# Design review: a 94-residue minibinder against a viral VRR-NUC domain-containing protein

The target was a VRR-NUC domain-containing protein from viruses, and the binder was a small helical protein. Structures and outcomes alike were computed; none was measured in an experiment.

Target sequence: MARWLTEAQVKKRVKKQLGEYTKRFWYMPGPSPFTTMDGQPDIILVWKGVYIGIEVKGPKYRQSPEQRIFQKRLVDAGGIYLLVTSYNIHKFPFYLRLIRWMIGKKHAIWRSEKAV

Starting binder sequence: QITMNPKRQKFFDMMMKVADDEEFQKAAKENGDNKELMKKLMIKKGQEFNEKGELDFDVEILIKLKTKEEKEELLSQAEGLVEIAKELSKEEEQ

Predicted structure:
């Protein structure tokens, strides 16, 4: 049932989950020629200084070339890119918990190596 | 699809695969308060997935931690993973 959610339905669920994480900085970039970057994700989440781009798609997902470029640039800069679809929306809360846990603790596994 | 730097990506993938594992979920519900047991099971599952070719994460780095701080951080990771596994297993109870 969740697997056939439209993009709008997936986005609604993502926003609900983000709202349940009160006191977090997140927003949806508006459509503006002055502030919009090509391939910019639907939702921006910033946790402990880490930029997390959340792109939402329905079951017929196709990532545009601009989105792939943005994804690469974001990851190269130390950010995290989340592609949320009707197929993985049920795991989204768990993705958030693990990501928050990873960036919220100093882990020996990557402290001796650069994150970039 | 979730994408981050390669080191974090491999670790994230390992953690999510273990959290989805039915044996790990059962242990988390029955023995989740036993942090050392859950840490050992997390490592064992990671090794099993590596041996099957299902992961590309060097689990040996977790076994060979030497400092008290490193060991405490791994234990904290196992605690967090137990929390995630418990939440994922609730979907099966409905």
């Amino acid at each position: 049932m969740a697997r056939w959610l439209t993009e709008a339905q997936v986005k609604k669920r993502v926003k609900k989950q983000l709202g349940e994480y009160t006191k977090r900085f997140w927003y949806m970039p508006g459509p503006s020629p002055f502030t919009t970057m090509d391939g910019q994700p639907d939702i921006i989440l910033v946790w402990k200084g880490v930029y997390i781009g959340i792109e939402v798609k329905g079951p017929k997902y196709r990532q545009s070339p601009e989105q792939r470029i943005f994804q690469k640039r974001l990851v190269d800069a130390g950010g995290i890119y989340l592609l949320v679809t009707s197929y993985n929306i049920h795991k989204f809360p768990f993705y958030l918990r693990l990501i928050r846990w990873m960036i919220g603790k100093k882990h020996a596994i990557w402290r001796s190596e650069k994150a970039v | 699809q979730i994408t981050m730097n390669p080191k974090r990506q491999k670790f994230f993938d390992m953690m999510m695969k273990v959290a989805d594992d039915e044996e790990f979920q059962k242990a988390a519900k029955e023995n989740g308060d036993n942090k050392e047991l859950m840490k050992k099971l997390m490592i064992k599952k990671g090794q099993e997935f590596n041996e099957k070719g299902e992961l590309d994460f060097d689990v040996e780095i977790l076994i060979k931690l030497k400092t008290k701080e490193e060991k405490e951080e791994l234990l904290s990771q196992a605690e967090g993973l137990v929390e995630i596994a418990k939440e994922l297993s609730k979907e099966e109870e409905q």

The site centred on a target helix running from about H90 to M102, flanked by the strand I80 to L82 and the loop H107 to E113. It mixed greasy and aromatic residues (F94, Y95, L98, W101, M102, I109, W110) with positive charges (K91, R97). The starting binder met it with an N-terminal loop and two helices. Binder F11, F12, M15 and M16, on helix 1, lay over the nonpolar surface, while D20 formed a salt bridge with target K91. On helix 5, binder E83 formed a salt bridge with target R97, and I84, E87 and L88 leaned on target F94. This starting binder was the first reference.

1. Candidate 1 carried the mutations K7A and F12Y on helix 1 and I61Y on helix 4. It was inferior by the score, and the reference stayed. In the reference, K7 lay against target E113, F12 sat among target Y95, L98 and M102, and I61 came only marginally near I109. The model gave no reliable placement for the new side chains. Tyrosine's added hydroxyl may have suited the mostly nonpolar surroundings of F12 poorly, but the three mutations were not separated.

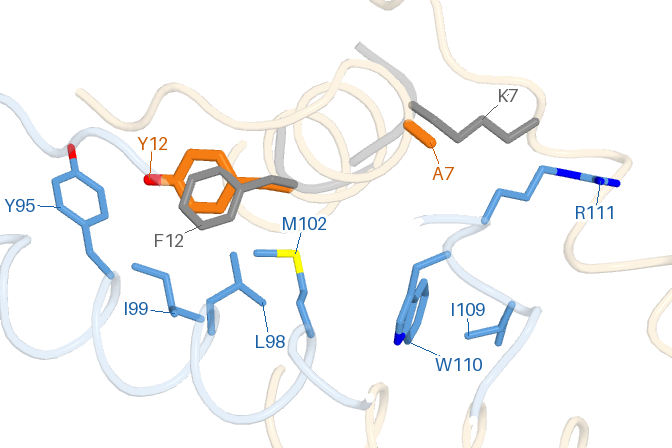
Close-up of K7A and F12Y near target Y95, L98, M102 and W110, with the old side chains gray, the new ones orange and the target's residues blue. The close-ups each come from a single predicted structure, whose polar contacts are dashed; the text goes by what most predictions agree on, which may be fewer bonds.

2. Candidate 2 combined I2L in the N-terminal loop with E69D and E91L on helix 5. The model rated it less likely to bind, so the reference was kept. I2 had rested on target L82 and Y95, E69 had no lasting contact, and E91 only grazed H90. Since the new interface could not be placed with confidence, the contacts do not explain the drop. Leucine is as greasy as isoleucine but differently branched, which may have mattered at position 2.

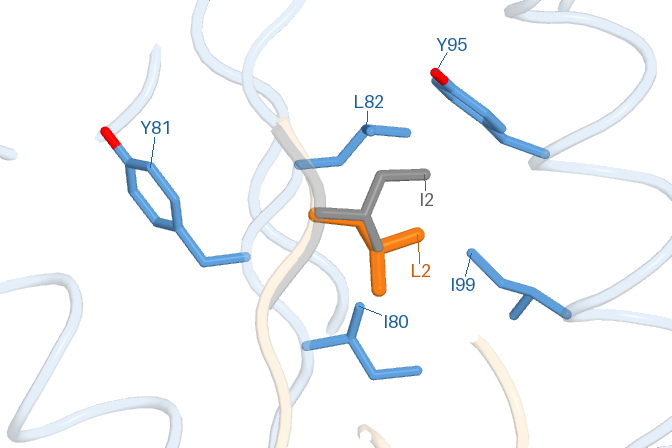
Close-up of I2L beside target L82 and Y95.

3. Candidate 3 brought together Q1V in the loop and F12W and M16Y on helix 1. It was a poorer predicted binder, and the reference did not change. Q1 had paired backbone to backbone with target L83, while F12 and M16 both touched Y95 and L98. No dependable pose emerged for the replacements. Two larger aromatic side chains may have been hard to fit on this stretch of the helix, though the valine could also have contributed.

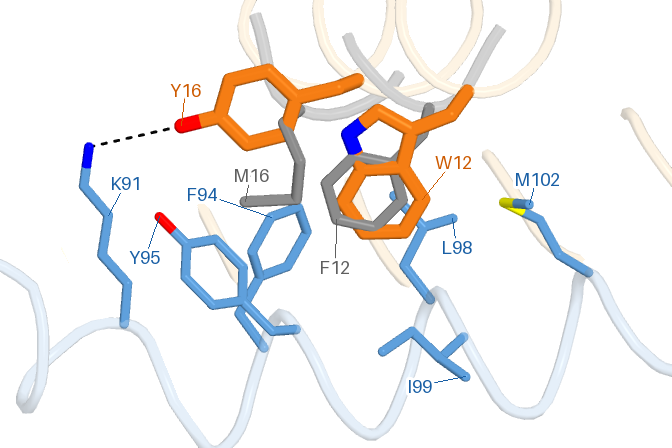
Close-up of F12W and M16Y over target Y95, L98 and M102.

4. Candidate 4 carried a single mutation, S76L, on helix 5. By the model it was neither more nor less likely to bind, and the reference remained in place. S76 had only brushed target K105, and L76 made no lasting contact at all. With so little at stake in either version, an unchanged prediction is unsurprising.

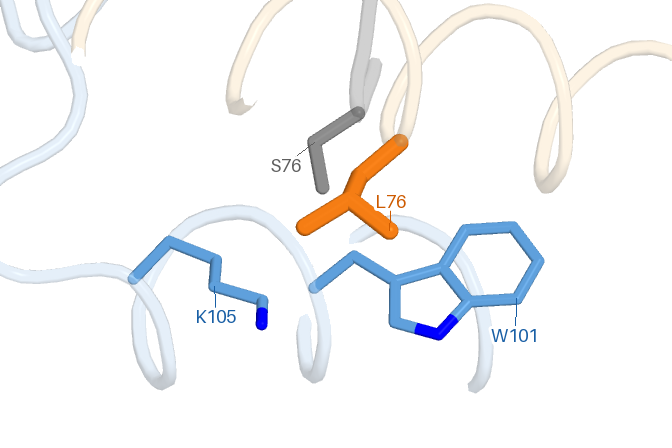
Close-up of S76L near target W101 and K105.

5. Candidate 5 joined I2L in the loop, F12N on helix 1 and E70R on helix 5. The combination was expected to hurt binding badly, and the reference stood. I2 had touched target L82 and Y95, F12 had covered Y95, L98 and M102, and E70 had no steady partner. The new contacts could not be modelled reliably. Asparagine is smaller and more polar than phenylalanine, so a loss of nonpolar contact at position 12 is a plausible contributor, not a proven one.

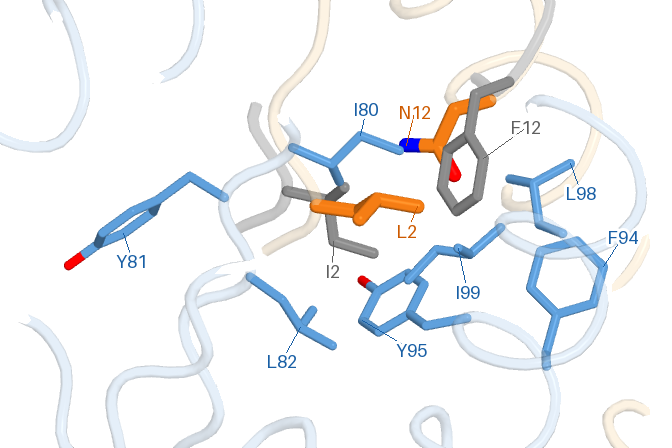
Close-up of I2L and F12N near target L82, Y95 and L98.

6. Candidate 6 carried only E83A, on helix 5. It was predicted neither to stabilize nor to destabilize the complex, and the reference was retained. The salt bridge from E83 to target R97 disappeared, leaving A83 at the edge of that arginine. Elsewhere, binder K7 gained a side-chain hydrogen bond to the backbone of I109. That gain may have offset the loss, or the salt bridge may have counted for little.

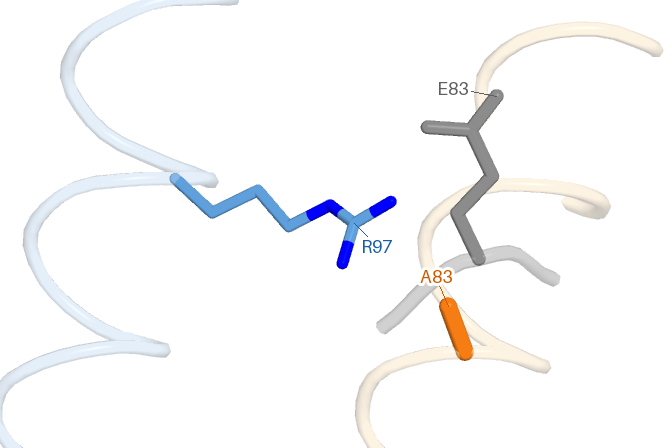
Close-up of E83A beside target R97.

7. Candidate 7 combined K7V on helix 1 with E83L and I84T on helix 5. By the score it was level with the reference, which therefore stayed. V7 kept the contact with target E113 and added W110. L83 gave up the salt bridge with R97 and was left only just within reach of it, while T84 still lay against F94. Most of the contact surface survived, which may be why the prediction held steady.

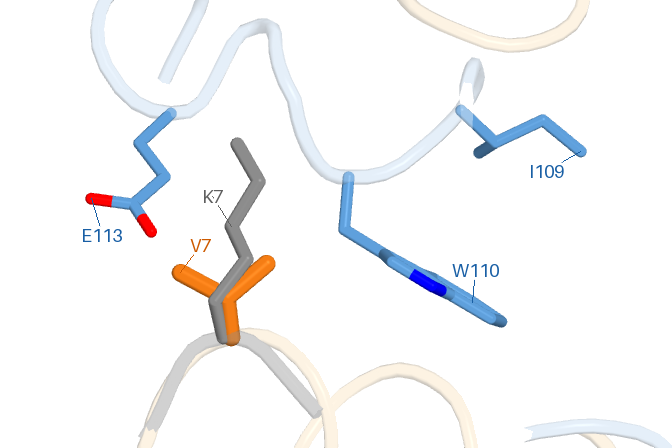
Close-up of K7V near target W110 and E113.

8. Candidate 8 placed three mutations on helix 5: E70L, E73D and Q77R. It was predicted to destabilize the complex, and the reference was not replaced. E70 had no lasting contact, E73 had touched target H107, and Q77 had lain against W101 and H107. The model could not settle the new arrangement. Aspartate is shorter than glutamate and arginine adds a positive charge, but the contacts do not show which change mattered.

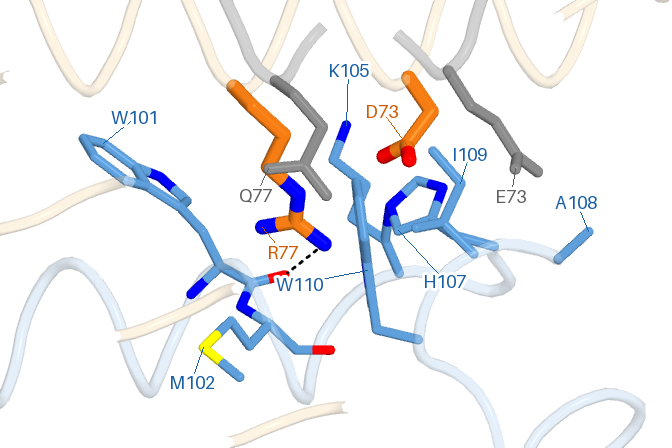
Close-up of E73D and Q77R near target W101 and H107.

9. Candidate 9 paired K7D on helix 1 with Q77M on helix 5. It was superior by the score and became the new reference. D7 formed a hydrogen bond with target S112, although it also sat near the like-charged E113. M77 kept its contact with W101 but not the one with H107, and binder M4 lost M102. Methionine's greasy side chain may suit the tryptophan better than glutamine did, but the two mutations arrived together.

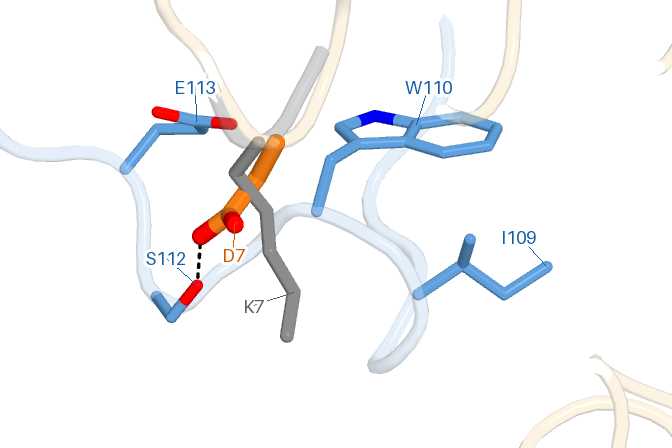
Close-up of K7D near target S112 and E113.

10. Candidate 10 changed two helix 1 positions in the new reference, D7N and F11E. It was less likely to bind, by the model, so the reference with D7 and M77 stayed. N7 lost the hydrogen bond to target S112. F11 had covered M102, I109 and W110, whereas E11 only skimmed M102, and binder L62 also came away from I109. Placing a charge where an aromatic ring had met nonpolar residues is a likely part of the cost.

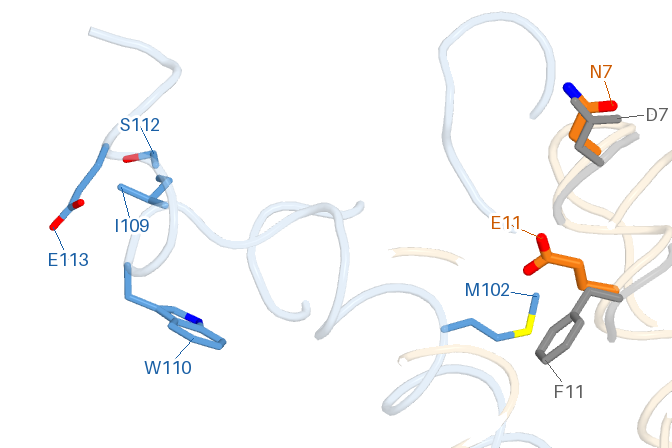
Close-up of D7N and F11E near target M102, I109, W110 and S112.

11. Candidate 11 carried I84V alone, on helix 5. It was a poorer predicted binder, and the reference was kept. V84 still touched target F94, as I84 had. Around it, M4 gained M102, D7 gained W110 and M16 gained F94, while F12 lost I99, M16 lost L98 and E87 lost F94. These shifts do not clearly explain the result, particularly as threonine had been tolerated here in candidate 7, alongside other mutations.

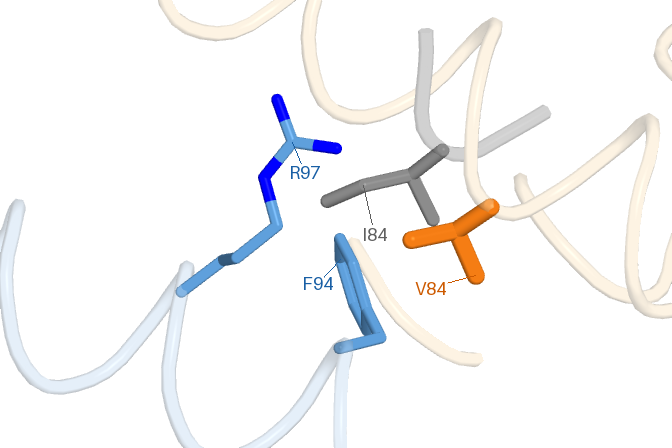
Close-up of I84V beside target F94 and R97.

12. Candidate 12 carried P6K alone, at the start of helix 1. It was expected to help, and it became the new reference. P6 had no steady contact, and K6 itself only approached target V75 and D76. The larger change was a shift of the whole pose: R8 now met V50 and I80, and Q9 met V75, while Q1 lost its backbone pairing with L83 and I2 left L82 and Y95. The new contacts near the start of the helix may have outweighed those lost from the loop.

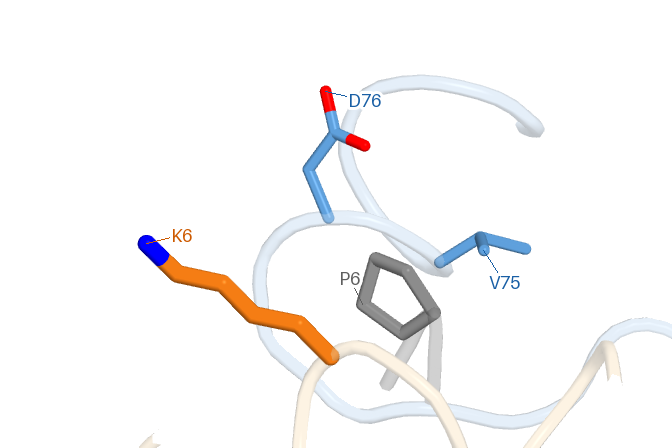
Close-up of P6K near target V75 and D76, with the old binder laid onto the new pose.

13. Candidate 13 combined N5R and D20N on helix 1 with M77S on helix 5. It was inferior by the score, leaving the reference with K6 in place. R5 rested on target G78, which N5 had only neared. N20 kept a hydrogen bond to K91 but gave up the salt bridge. S77 traded M77's contact with I109 for a side-chain hydrogen bond to the backbone of W101, and E70 gained I109. Loss of negative charge opposite K91 may have contributed, but the mutations were not tested apart.

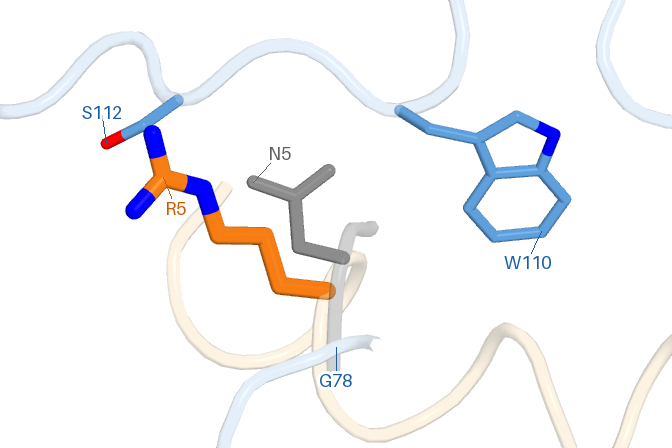
Close-up of N5R near target G78 and W110.

14. Candidate 14 paired N5D with F12Y, both on helix 1. The model predicted a strongly destabilized complex, and the reference stayed. D5 moved onto target W110. Y12 kept L82, L98, I99 and M102 but lost Y95, even as binder E92 gained a salt bridge with K91. The extra hydroxyl may again have been unwelcome in a largely nonpolar setting, though N5D could share the blame.

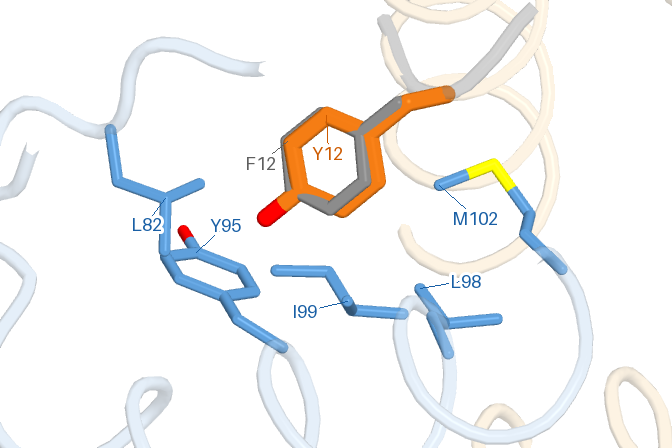
Close-up of F12Y among target L82, Y95, L98, I99 and M102.

15. Candidate 15 carried E87L alone, on helix 5. It was predicted to destabilize the complex, and the reference was unchanged. In the shifted pose, E87 both touched target F94 and formed a salt bridge with R97; L87 kept only the first. Because this was the sole mutation, the loss of a negative charge facing the arginine is a reasonable explanation.

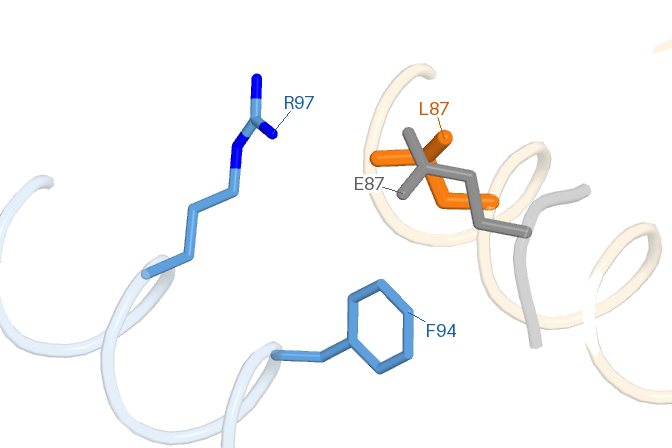
Close-up of E87L beside target F94 and R97.

16. Candidate 16 combined T3I in the loop, N5E on helix 1 and G80V on helix 5. It was more likely to bind, by the model, and became the new reference. T3 had no lasting contact, whereas I3 lay against target I109 and W110 and paired backbone to backbone with I109. E5 stayed at the margin of G78, and V80 reached W101, which G80 had not. F11 also gained I109, and E73 a hydrogen bond to H107. Added nonpolar surface at positions 3 and 80 may have helped, but the contributions were not isolated.

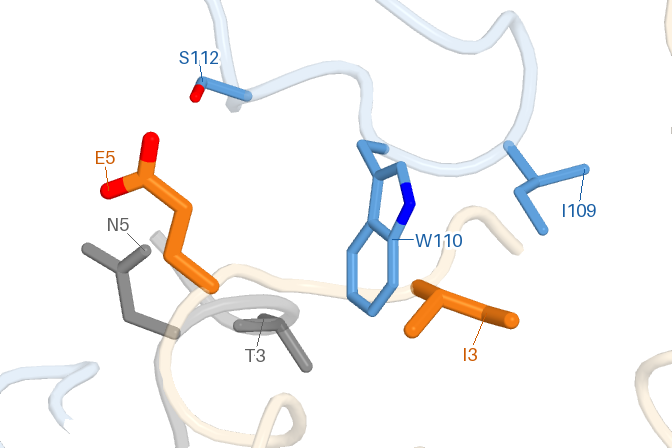
Close-up of T3I and N5E near target I109, W110 and S112, with the old binder laid onto the new pose.

17. Candidate 17 joined F12Y and D20M on helix 1 with I84L on helix 5. It was a far poorer predicted binder, so the reference with I3, E5 and V80 stayed. Y12 lost target L82 and Y95 but kept L98, I99 and M102. M20 gave up the salt bridge with K91, while L84 kept I84's contacts with F94, R97 and L98. The salt bridge to R97 passed from E87 to E83. Lost charge pairing at K91 may have added to the harm at position 12.

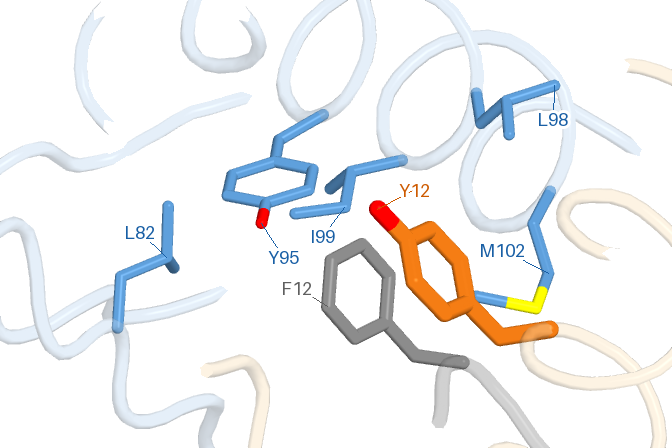
Close-up of F12Y among target L82, Y95, L98, I99 and M102.

18. Candidate 18 paired F12W on helix 1 with E73A on helix 5. It was expected to hurt binding badly, and the reference was kept. W12 touched the same five target residues as F12: L82, Y95, L98, I99 and M102. A73 lost the hydrogen bond to H107 and only grazed W101, H107, A108 and I109. The contacts of W12 reveal no fault, so the loss at position 73 or tryptophan's greater bulk could be responsible.

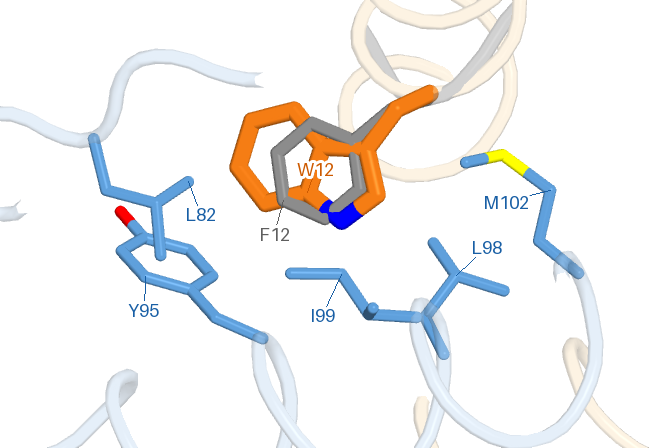
Close-up of F12W among target L82, Y95, L98, I99 and M102.

The overall best design was candidate 16, which carried T3I, N5E, P6K, K7D, Q77M and G80V relative to the start. It was a far better predicted binder than the starting design.

Final binder sequence: QIIMEKDRQKFFDMMMKVADDEEFQKAAKENGDNKELMKKLMIKKGQEFNEKGELDFDVEILIKLKTKEEKEELLSMAEVLVEIAKELSKEEEQ

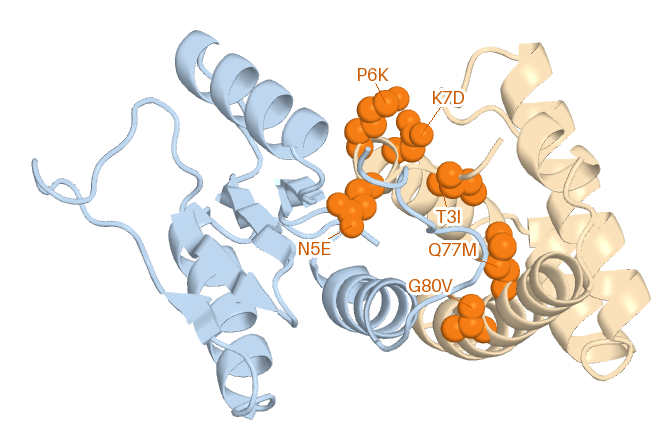
The whole final complex, with the target pale blue, the binder pale orange and the side chains that differ from the start shown as orange spheres.

**What this target wants from a binder**

The predictions favor a greasy, aromatic core on helix 1. Phenylalanine at position 12, set among target L82, Y95, L98, I99 and M102, is the choice to keep: tyrosine, tryptophan and asparagine all appeared in candidates that ranked lower, though never alone. F11 also belongs on the nonpolar patch around M102, I109 and W110, and the one trial of a charge there, made alongside D7N, was unfavorable.

Around that core, negative side chains should face the target's positive ones. E87 opposite R97 has the clearest support, since replacing it alone was predicted to hurt. D20 opposite K91 and E73 beside H107 look worth keeping, but their replacements always came with other mutations. E83 appears dispensable.

Nonpolar side chains at positions 3, 77 and 80 suit the surface around W101, I109 and W110, with the caution that each entered in a combination. Lysine at position 6 has cleaner support, having improved the prediction alone, apparently through a shift in pose more than through its own contacts. Aspartate at position 7 came in with M77, so its own value is unsettled. At position 84, isoleucine is the safer choice: valine alone was unfavorable, although threonine was tolerated in one combination.

What to avoid, then, is altering F12, putting charge into the nonpolar patch, or removing the negative charge that faces R97.